A tyrosine on one of the target's helices, with leucines and a lysine nearby, marked the site explored here. The target was an HMA domain-containing protein from Pasteurellaceae, and the binder was an 84-residue helical miniprotein. All structures and binding outcomes below came from computation, not from experiment.

Target sequence: MKKLIQFPVYVTLFCVMLLNPLHATENNEKHVVIQIKEMTCQLCAYLVNKALRDVKGVISTKASIKEHQVQVIAESDVDNETLKAAIYKLNYTPEIVSTEN

Starting binder: SLREYMRRFAERMERMSFEEFVREAEKALEIVKREARMSEEIEDLLRMLEEFFRMMRRRGLIIEKYVLQARMALRDLFELVENQ

Folding the sequences together gives this model.
Amino acid sequence: MKKLIQFPVYVTLFCVMLLNPLHATENNEKHVVIQIKEMTCQLCAYLVNKALRDVKGVISTKASIKEHQVQVIAESDVDNETLKAAIYKLNYTPEIVSTEN
Amino acid sequence: SLREYMRRFAERMERMSFEEFVREAEKALEIVKREARMSEEIEDLLRMLEEFFRMMRRRGLIIEKYVLQARMALRDLFELVENQ
Repeated sequence: MKKLIQFPVYVTLFCVMLLNPLHATENNEKHVVIQIKEMTCQLCAYLVNKALRDVKGVISTKASIKEHQVQVIAESDVDNETLKAAIYKLNYTPEIVSTEN
Repeated sequence: SLREYMRRFAERMERMSFEEFVREAEKALEIVKREARMSEEIEDLLRMLEEFFRMMRRRGLIIEKYVLQARMALRDLFELVENQ
């Protein structure tokens, strides 16, 4: 039956489209990576994480001393300059490495 | 009381010399360890501050930028202890 063969193709295409729109729809978050050359110790990472987590709309942070970077997940309307300002208050030098919406 | 000690420390700490601050802050960490109710957050921050002060002394880096960072973290410790 030709209809049964075509049905699996339509379901496959529909699922792919759902995955793409669901990702875009659920992507009310942005992922920002910030380079911080001064973040070289555990206390330094603690201060960076705390300063960023105090910013309204920041969901999570993951600091890496080895990479001198912090990965930030935030609501998409949080300005990257607001994130940088929190780090500037520590007298650290933030550089945005990437932003993914 | 521990709360009164911490309050008085926080009021004075920015007027201390850097060397005096590090010496007095190390004493404050020991007092918190003895008298505060421990939590994982408090224990972790205590350990990080102790390691940081050790690094400052070992490397001769009792300087403004590290003292400012240590003061921020010490305030956070006192706040955690206060909110027990």

The binder began with helix 3 against the target's Cys41, Gln42, Leu43 and Tyr46, and helix 4 against Leu43, Tyr46, Leu47, Lys50, Leu90 and Tyr92. Each variant was built on, and compared with, the best design so far. Mutations always refer to the binder.

## Variant 1: I63S and Q69H

This variant's predicted affinity increased, and both mutations were kept. On helix 4, His69 packed against the target's Leu47 and Tyr92 as glutamine had, but hydrogen-bonded to the Leu90 backbone instead of Tyr92. Loop position 63 made no lasting contact, so histidine was the likelier, though unproven, contributor.

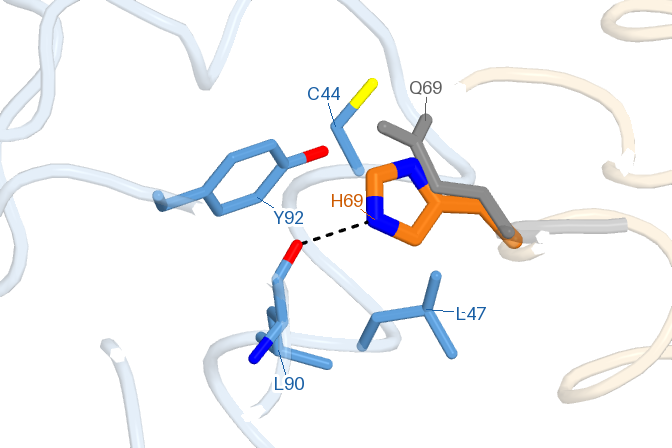
Q69H beside Leu47, Leu90 and Tyr92, with the old side chain gray, the new one orange and target residues blue. Here and below, any dashes link polar atoms that lie close in one sampled model; the discussion ignores those that don't recur across predictions.

## Variant 2: M72S and D76N

These mutations left a much weaker predicted binder. On helix 4, the small Ser72 lost methionine's packing against the target's Leu90 and only grazed Leu47. Asn76 stayed against Tyr46 and Lys50, but lacked aspartate's charge and its hydrogen bond to Tyr46.

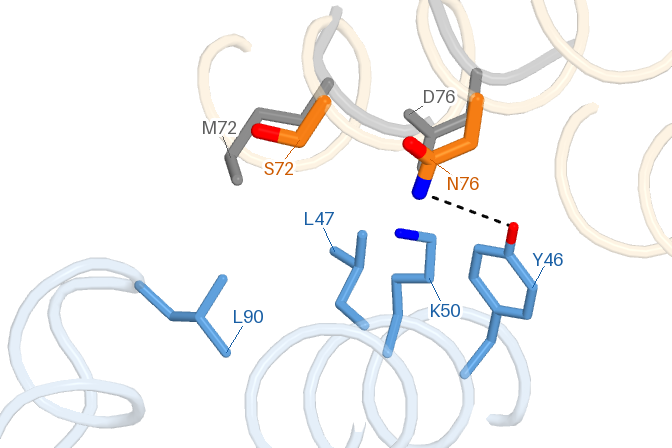
M72S and D76N with Tyr46, Leu47, Lys50 and Leu90.

## Variant 3: M48V and L49Y

This pair was predicted to leave the binder far less able to bind. On helix 3, the shorter Val48 no longer reached the target's Tyr46, and Tyr49 hardly met Leu43, where leucine had packed. Despite some gains elsewhere, the binder's Asp76 also lost its hydrogen bond to Tyr46.

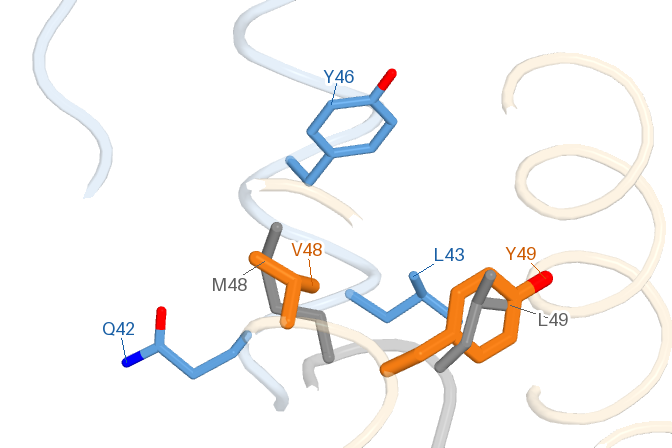
M48V and L49Y with Gln42, Leu43 and Tyr46.

## Variant 4: L45M and H69M

Relative to the best design so far, computed affinity was sharply lowered. Met45 on helix 3 preserved leucine's contact with the target's Tyr46. Met69 packed against Cys44, Leu47 and Tyr92 but could not hydrogen-bond to the Leu90 backbone, suggesting that packing alone was insufficient there.

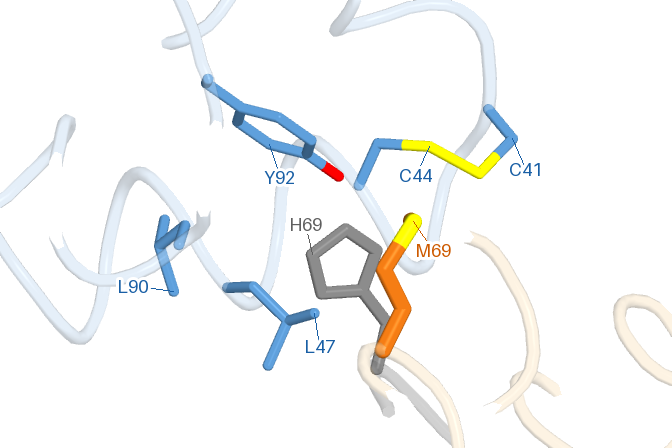
H69M among Cys44, Leu47, Leu90 and Tyr92.

## Variant 5: H69Y and D76Q

Following these mutations, the target was expected to be bound much less well. The bulkier Tyr69 kept only the target's Tyr92, losing Leu47 and the backbone bond. Neutral Gln76 still lay against Tyr46 and Lys50, without the hydrogen bond.

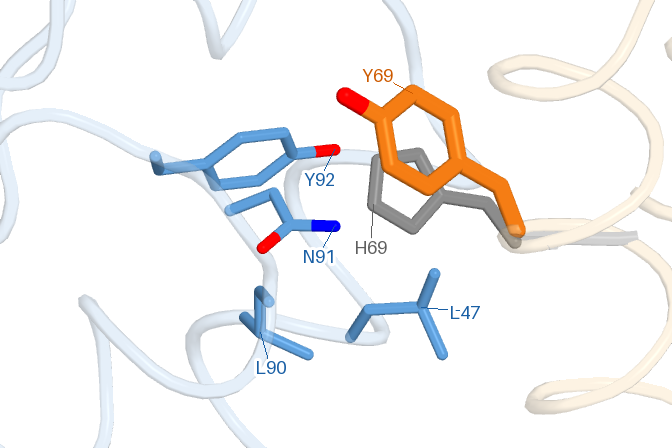
H69Y near Leu47, Leu90 and Tyr92.

## Variant 6: M48L and E51L

The variant's predicted affinity decreased. Branched Leu48 retained the target's Gln42 and Tyr46 but lost methionine's contact with Leu43. Further along helix 3, Leu51 only brushed Gln42, like glutamate, so a charge was removed without any new packing.

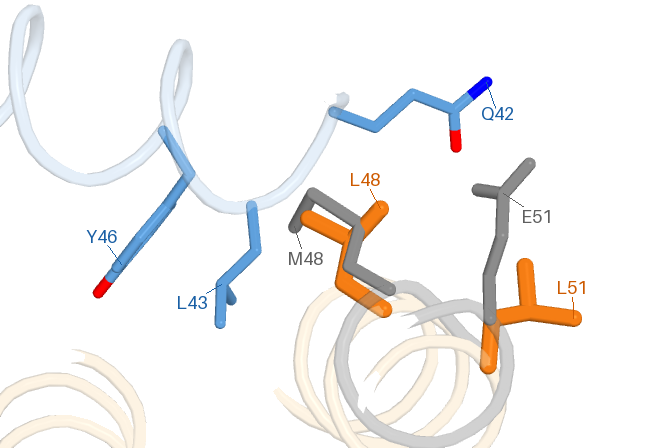
M48L and E51L with Gln42, Leu43 and Tyr46.

## Variant 7: F52D and L68Y

Swapping these in gave a weaker binder in the model. Asp52 on helix 3 lost the ring's contact with the target's Cys41 and put a charge beside nonpolar Leu43, probably a poor match. On helix 4, Tyr68 gained a hydrogen bond to the Lys89 backbone, where leucine had merely skimmed Asn91.

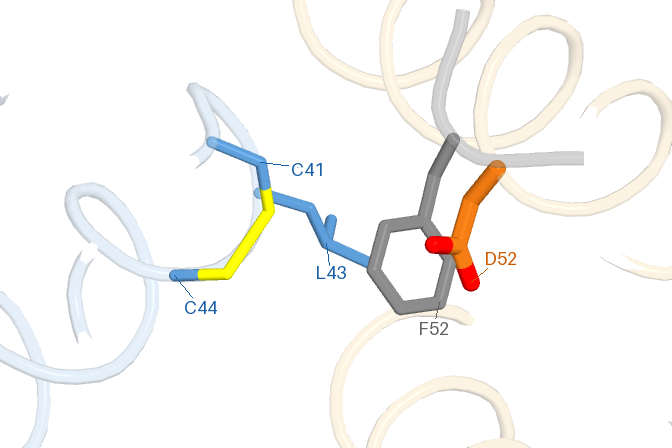
F52D beside Cys41, Leu43 and Cys44.

## Variant 8: M48L and M72L

This variant was predicted to bind about as well as the best design so far, and was not adopted. Leu48 again lost the target's Leu43, and Leu72 only lightly touched Leu47 and Leu90. A new hydrogen bond from the binder's Arg47 to Gln42 may have compensated. M48L was therefore not necessarily costly.

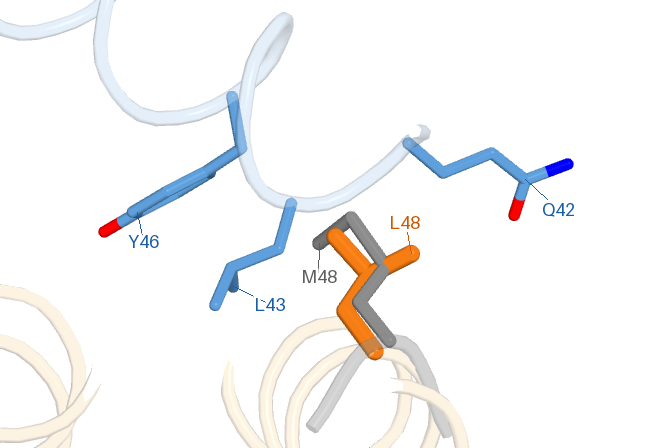
M48L with Gln42, Leu43 and Tyr46.

## Variant 9: F52Y and L68M

Computed affinity was raised, and both mutations were carried forward. Tyr52 preserved aromatic packing against the target's Cys41 and Leu43, while flexible Met68 reached Leu90, plausibly extending the nonpolar interface. The binder's Asp76 now met Lys50 through a salt bridge rather than packing.

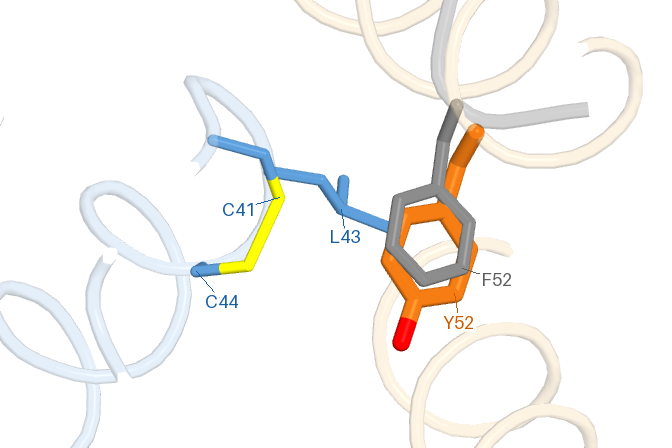
F52Y beside Cys41, Leu43 and Cys44.

## Variant 10: A73V and D76N

The target was predicted to be bound less well. On helix 4, Val73 added the target's Tyr46 and Leu47 to alanine's Leu43 contact, but the binder's Met68 lost Leu90. Asn76 kept the hydrogen bond to Tyr46 but not the Lys50 salt bridge. Either crowding or the missing charge could have been responsible.

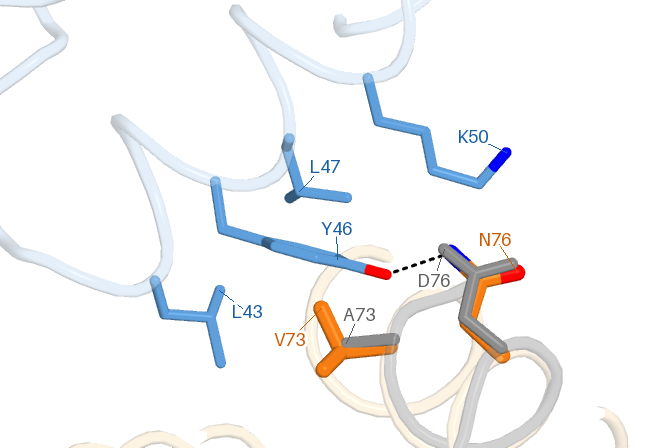
A73V and D76N with Leu43, Tyr46, Leu47 and Lys50.

## Variant 11: L49K and K65P

Predicted affinity fell steeply, and no reliable bound arrangement emerged. Lysine brought a charge to where Leu49 had packed against the target's Leu43. Proline, replacing a lysine that just grazed Asn91, could have distorted helix 4. Both explanations remained conjecture.

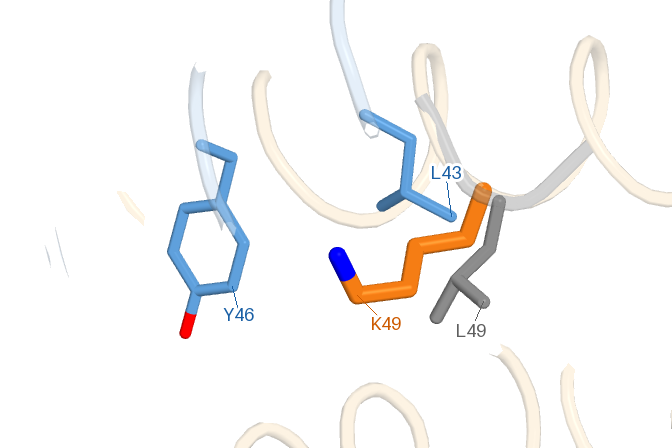
L49K near Leu43 and Tyr46, with the variant laid onto the earlier design's pose.

## Variant 12: M72T and D76Y

These mutations produced a far weaker modelled binder. The shorter Thr72 contacted the target's Leu47 instead of Leu90. Tyr76 spread across Tyr46, Leu47 and Lys50, but gave up both the hydrogen bond and the salt bridge, which bulk apparently could not replace.

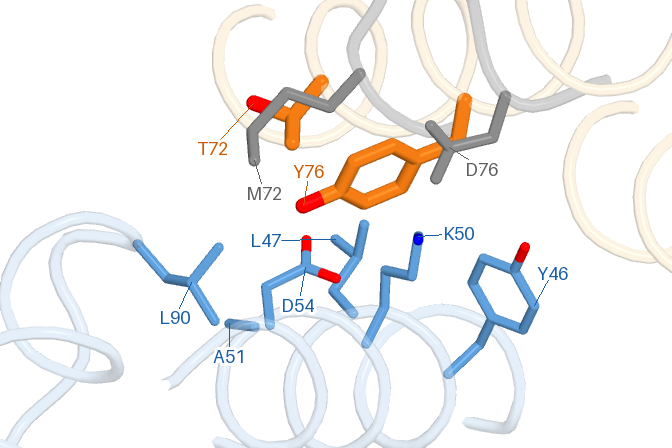
M72T and D76Y with Tyr46, Leu47, Lys50 and Leu90.

## Variant 13: L45Y and A73G

The binder was expected to be much less able to bind. Tyr45 still packed against the target's Tyr46, but Gly73, lacking alanine's methyl group, scarcely touched Leu43 and may have loosened helix 4. The binder's Asp76 also lost its salt bridge to Lys50.

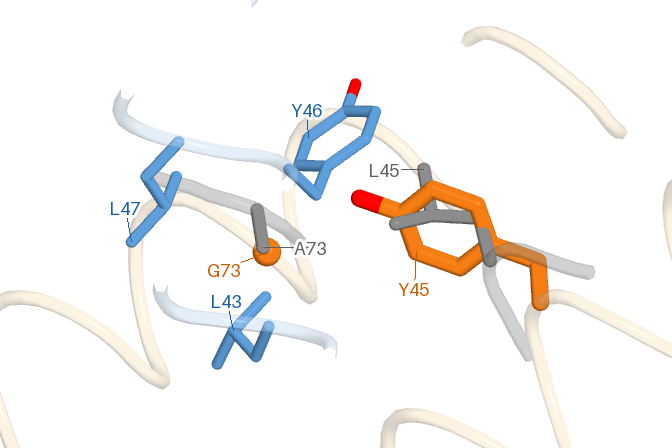
L45Y and A73G with Leu43, Tyr46 and Leu47.

## Variant 14: F18W and A25G

Predicted affinity was neither clearly raised nor lowered, and the pair was not kept. Both positions lay on helix 2, without persistent target contact before or after. Some extra packing appeared along helix 4, to no evident benefit.

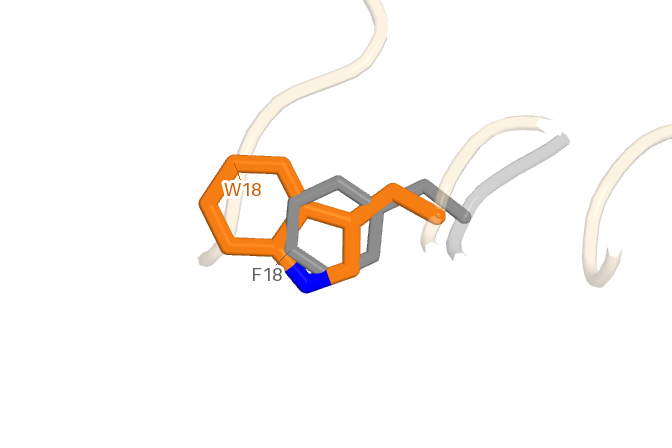
F18W, with no target residue close enough to be drawn.

## Variant 15: E11R and K65N

With these mutations the target was predicted to be bound better, and both were retained. Where lysine had only brushed the target's Asn91, Asn65 packed against it and formed a hydrogen bond, as two amides readily can. Position 11 on helix 1 made no sustained contact, although an effect of its charge reversal could not be excluded.

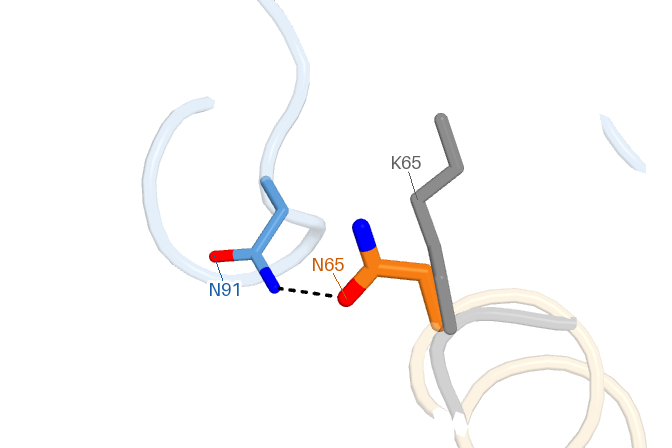
K65N beside Asn91.

## Variant 16: Y52L and A73E

This variant's computed affinity decreased greatly, and the model found no dependable placement on the target. Leu52 removed the ring that had covered the target's Cys41 and Leu43. Glu73 put a larger, charged group where alanine had met Leu43, plausibly a poor fit.

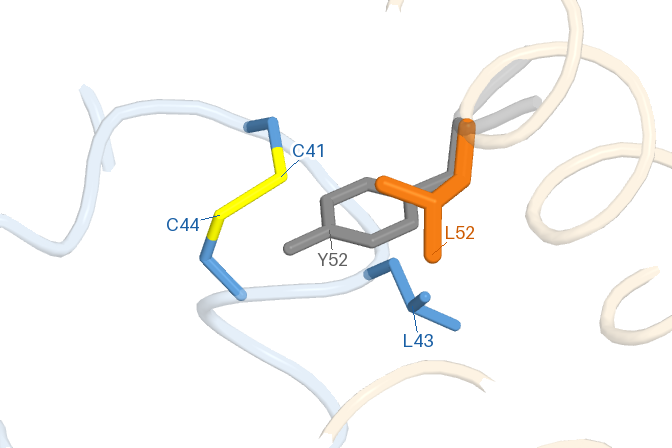
Y52L near Cys41, Leu43 and Cys44, with the variant laid onto the earlier design's pose.

## Variant 17: L49V and H69N

These substitutions left a weaker predicted binder. The shorter Val49 barely reached the target's Leu43. Asn69 kept Leu47 and hydrogen-bonded to Tyr92, but lost histidine's packing on that ring and its bond to the Leu90 backbone. Both side chains may simply have been too short.

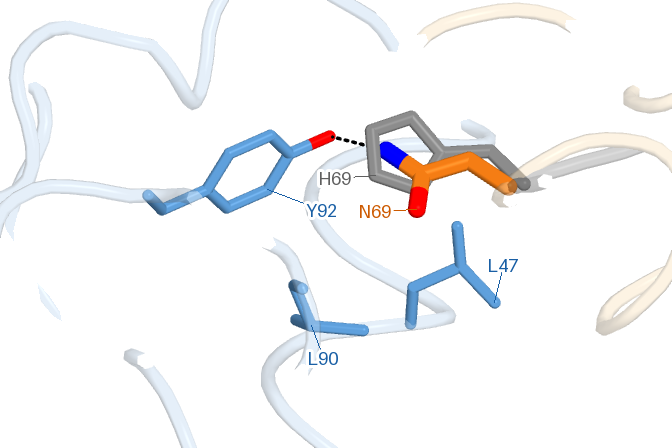
H69N with Leu47, Leu90 and Tyr92.

## Variant 18: Y52F and H69Q

Restoring these two starting residues was predicted to leave the binder less able to bind. Phe52 still packed against the target's Cys41 and Leu43, and Gln69 matched histidine's contacts, this time including the Leu90 backbone bond. The contacts did not explain the decline.

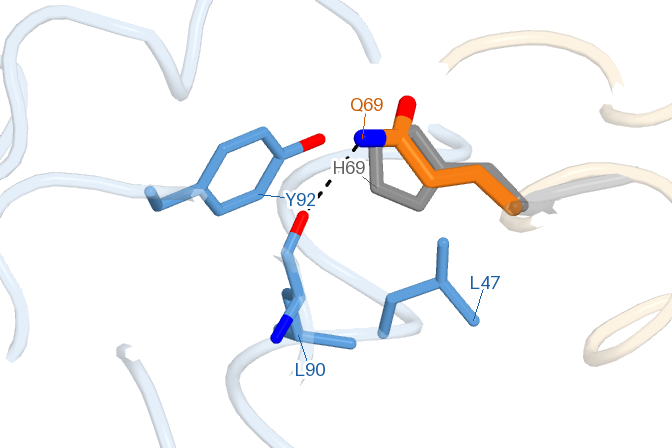
H69Q with Leu47, Leu90 and Tyr92.

## What the target wanted

The best design overall was variant 15, which carried E11R, F52Y, I63S, K65N, L68M and Q69H. It had a confidently modelled interface and was predicted to bind far better than the start.

Final binder: SLREYMRRFARRMERMSFEEFVREAEKALEIVKREARMSEEIEDLLRMLEEYFRMMRRRGLISENYVMHARMALRDLFELVENQ

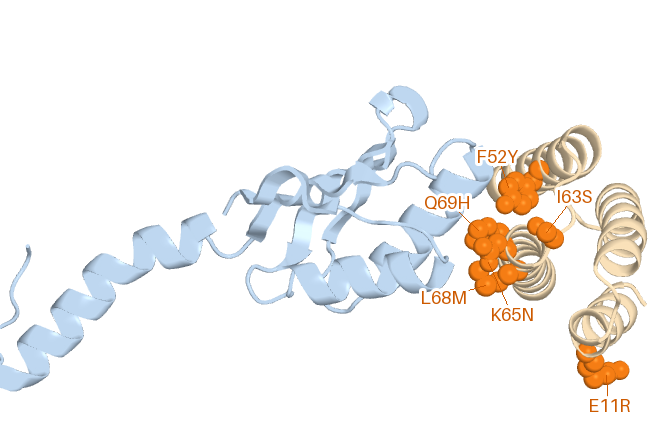
The final complex, with the target pale blue, the binder pale orange and side chains that differ from the start as orange spheres.

Because mutations came in pairs, each positional preference was an inference. On binder helix 3, the predictions favored nonpolar cover for the target's Leu43 and Tyr46: leucines at 45 and 49, methionine at 48 (leucine was tolerated once), and an aromatic ring, preferably tyrosine, at 52, which also reached Cys41.

On helix 4, they favored Asn65 bonded to the target's Asn91, methionines at 68 and 72 against Leu90, and a small alanine at 73 against Leu43. Position 69 suited histidine, which combined packing on Leu47 and Tyr92 with a hydrogen bond to the Leu90 backbone. Position 76 suited aspartate, which engaged both Tyr46 and Lys50.

The predictions argued against charges facing Leu43, small polar residues at 72, glycine or proline in helix 4, and trading the polar bonds at 69 or 76 for extra packing.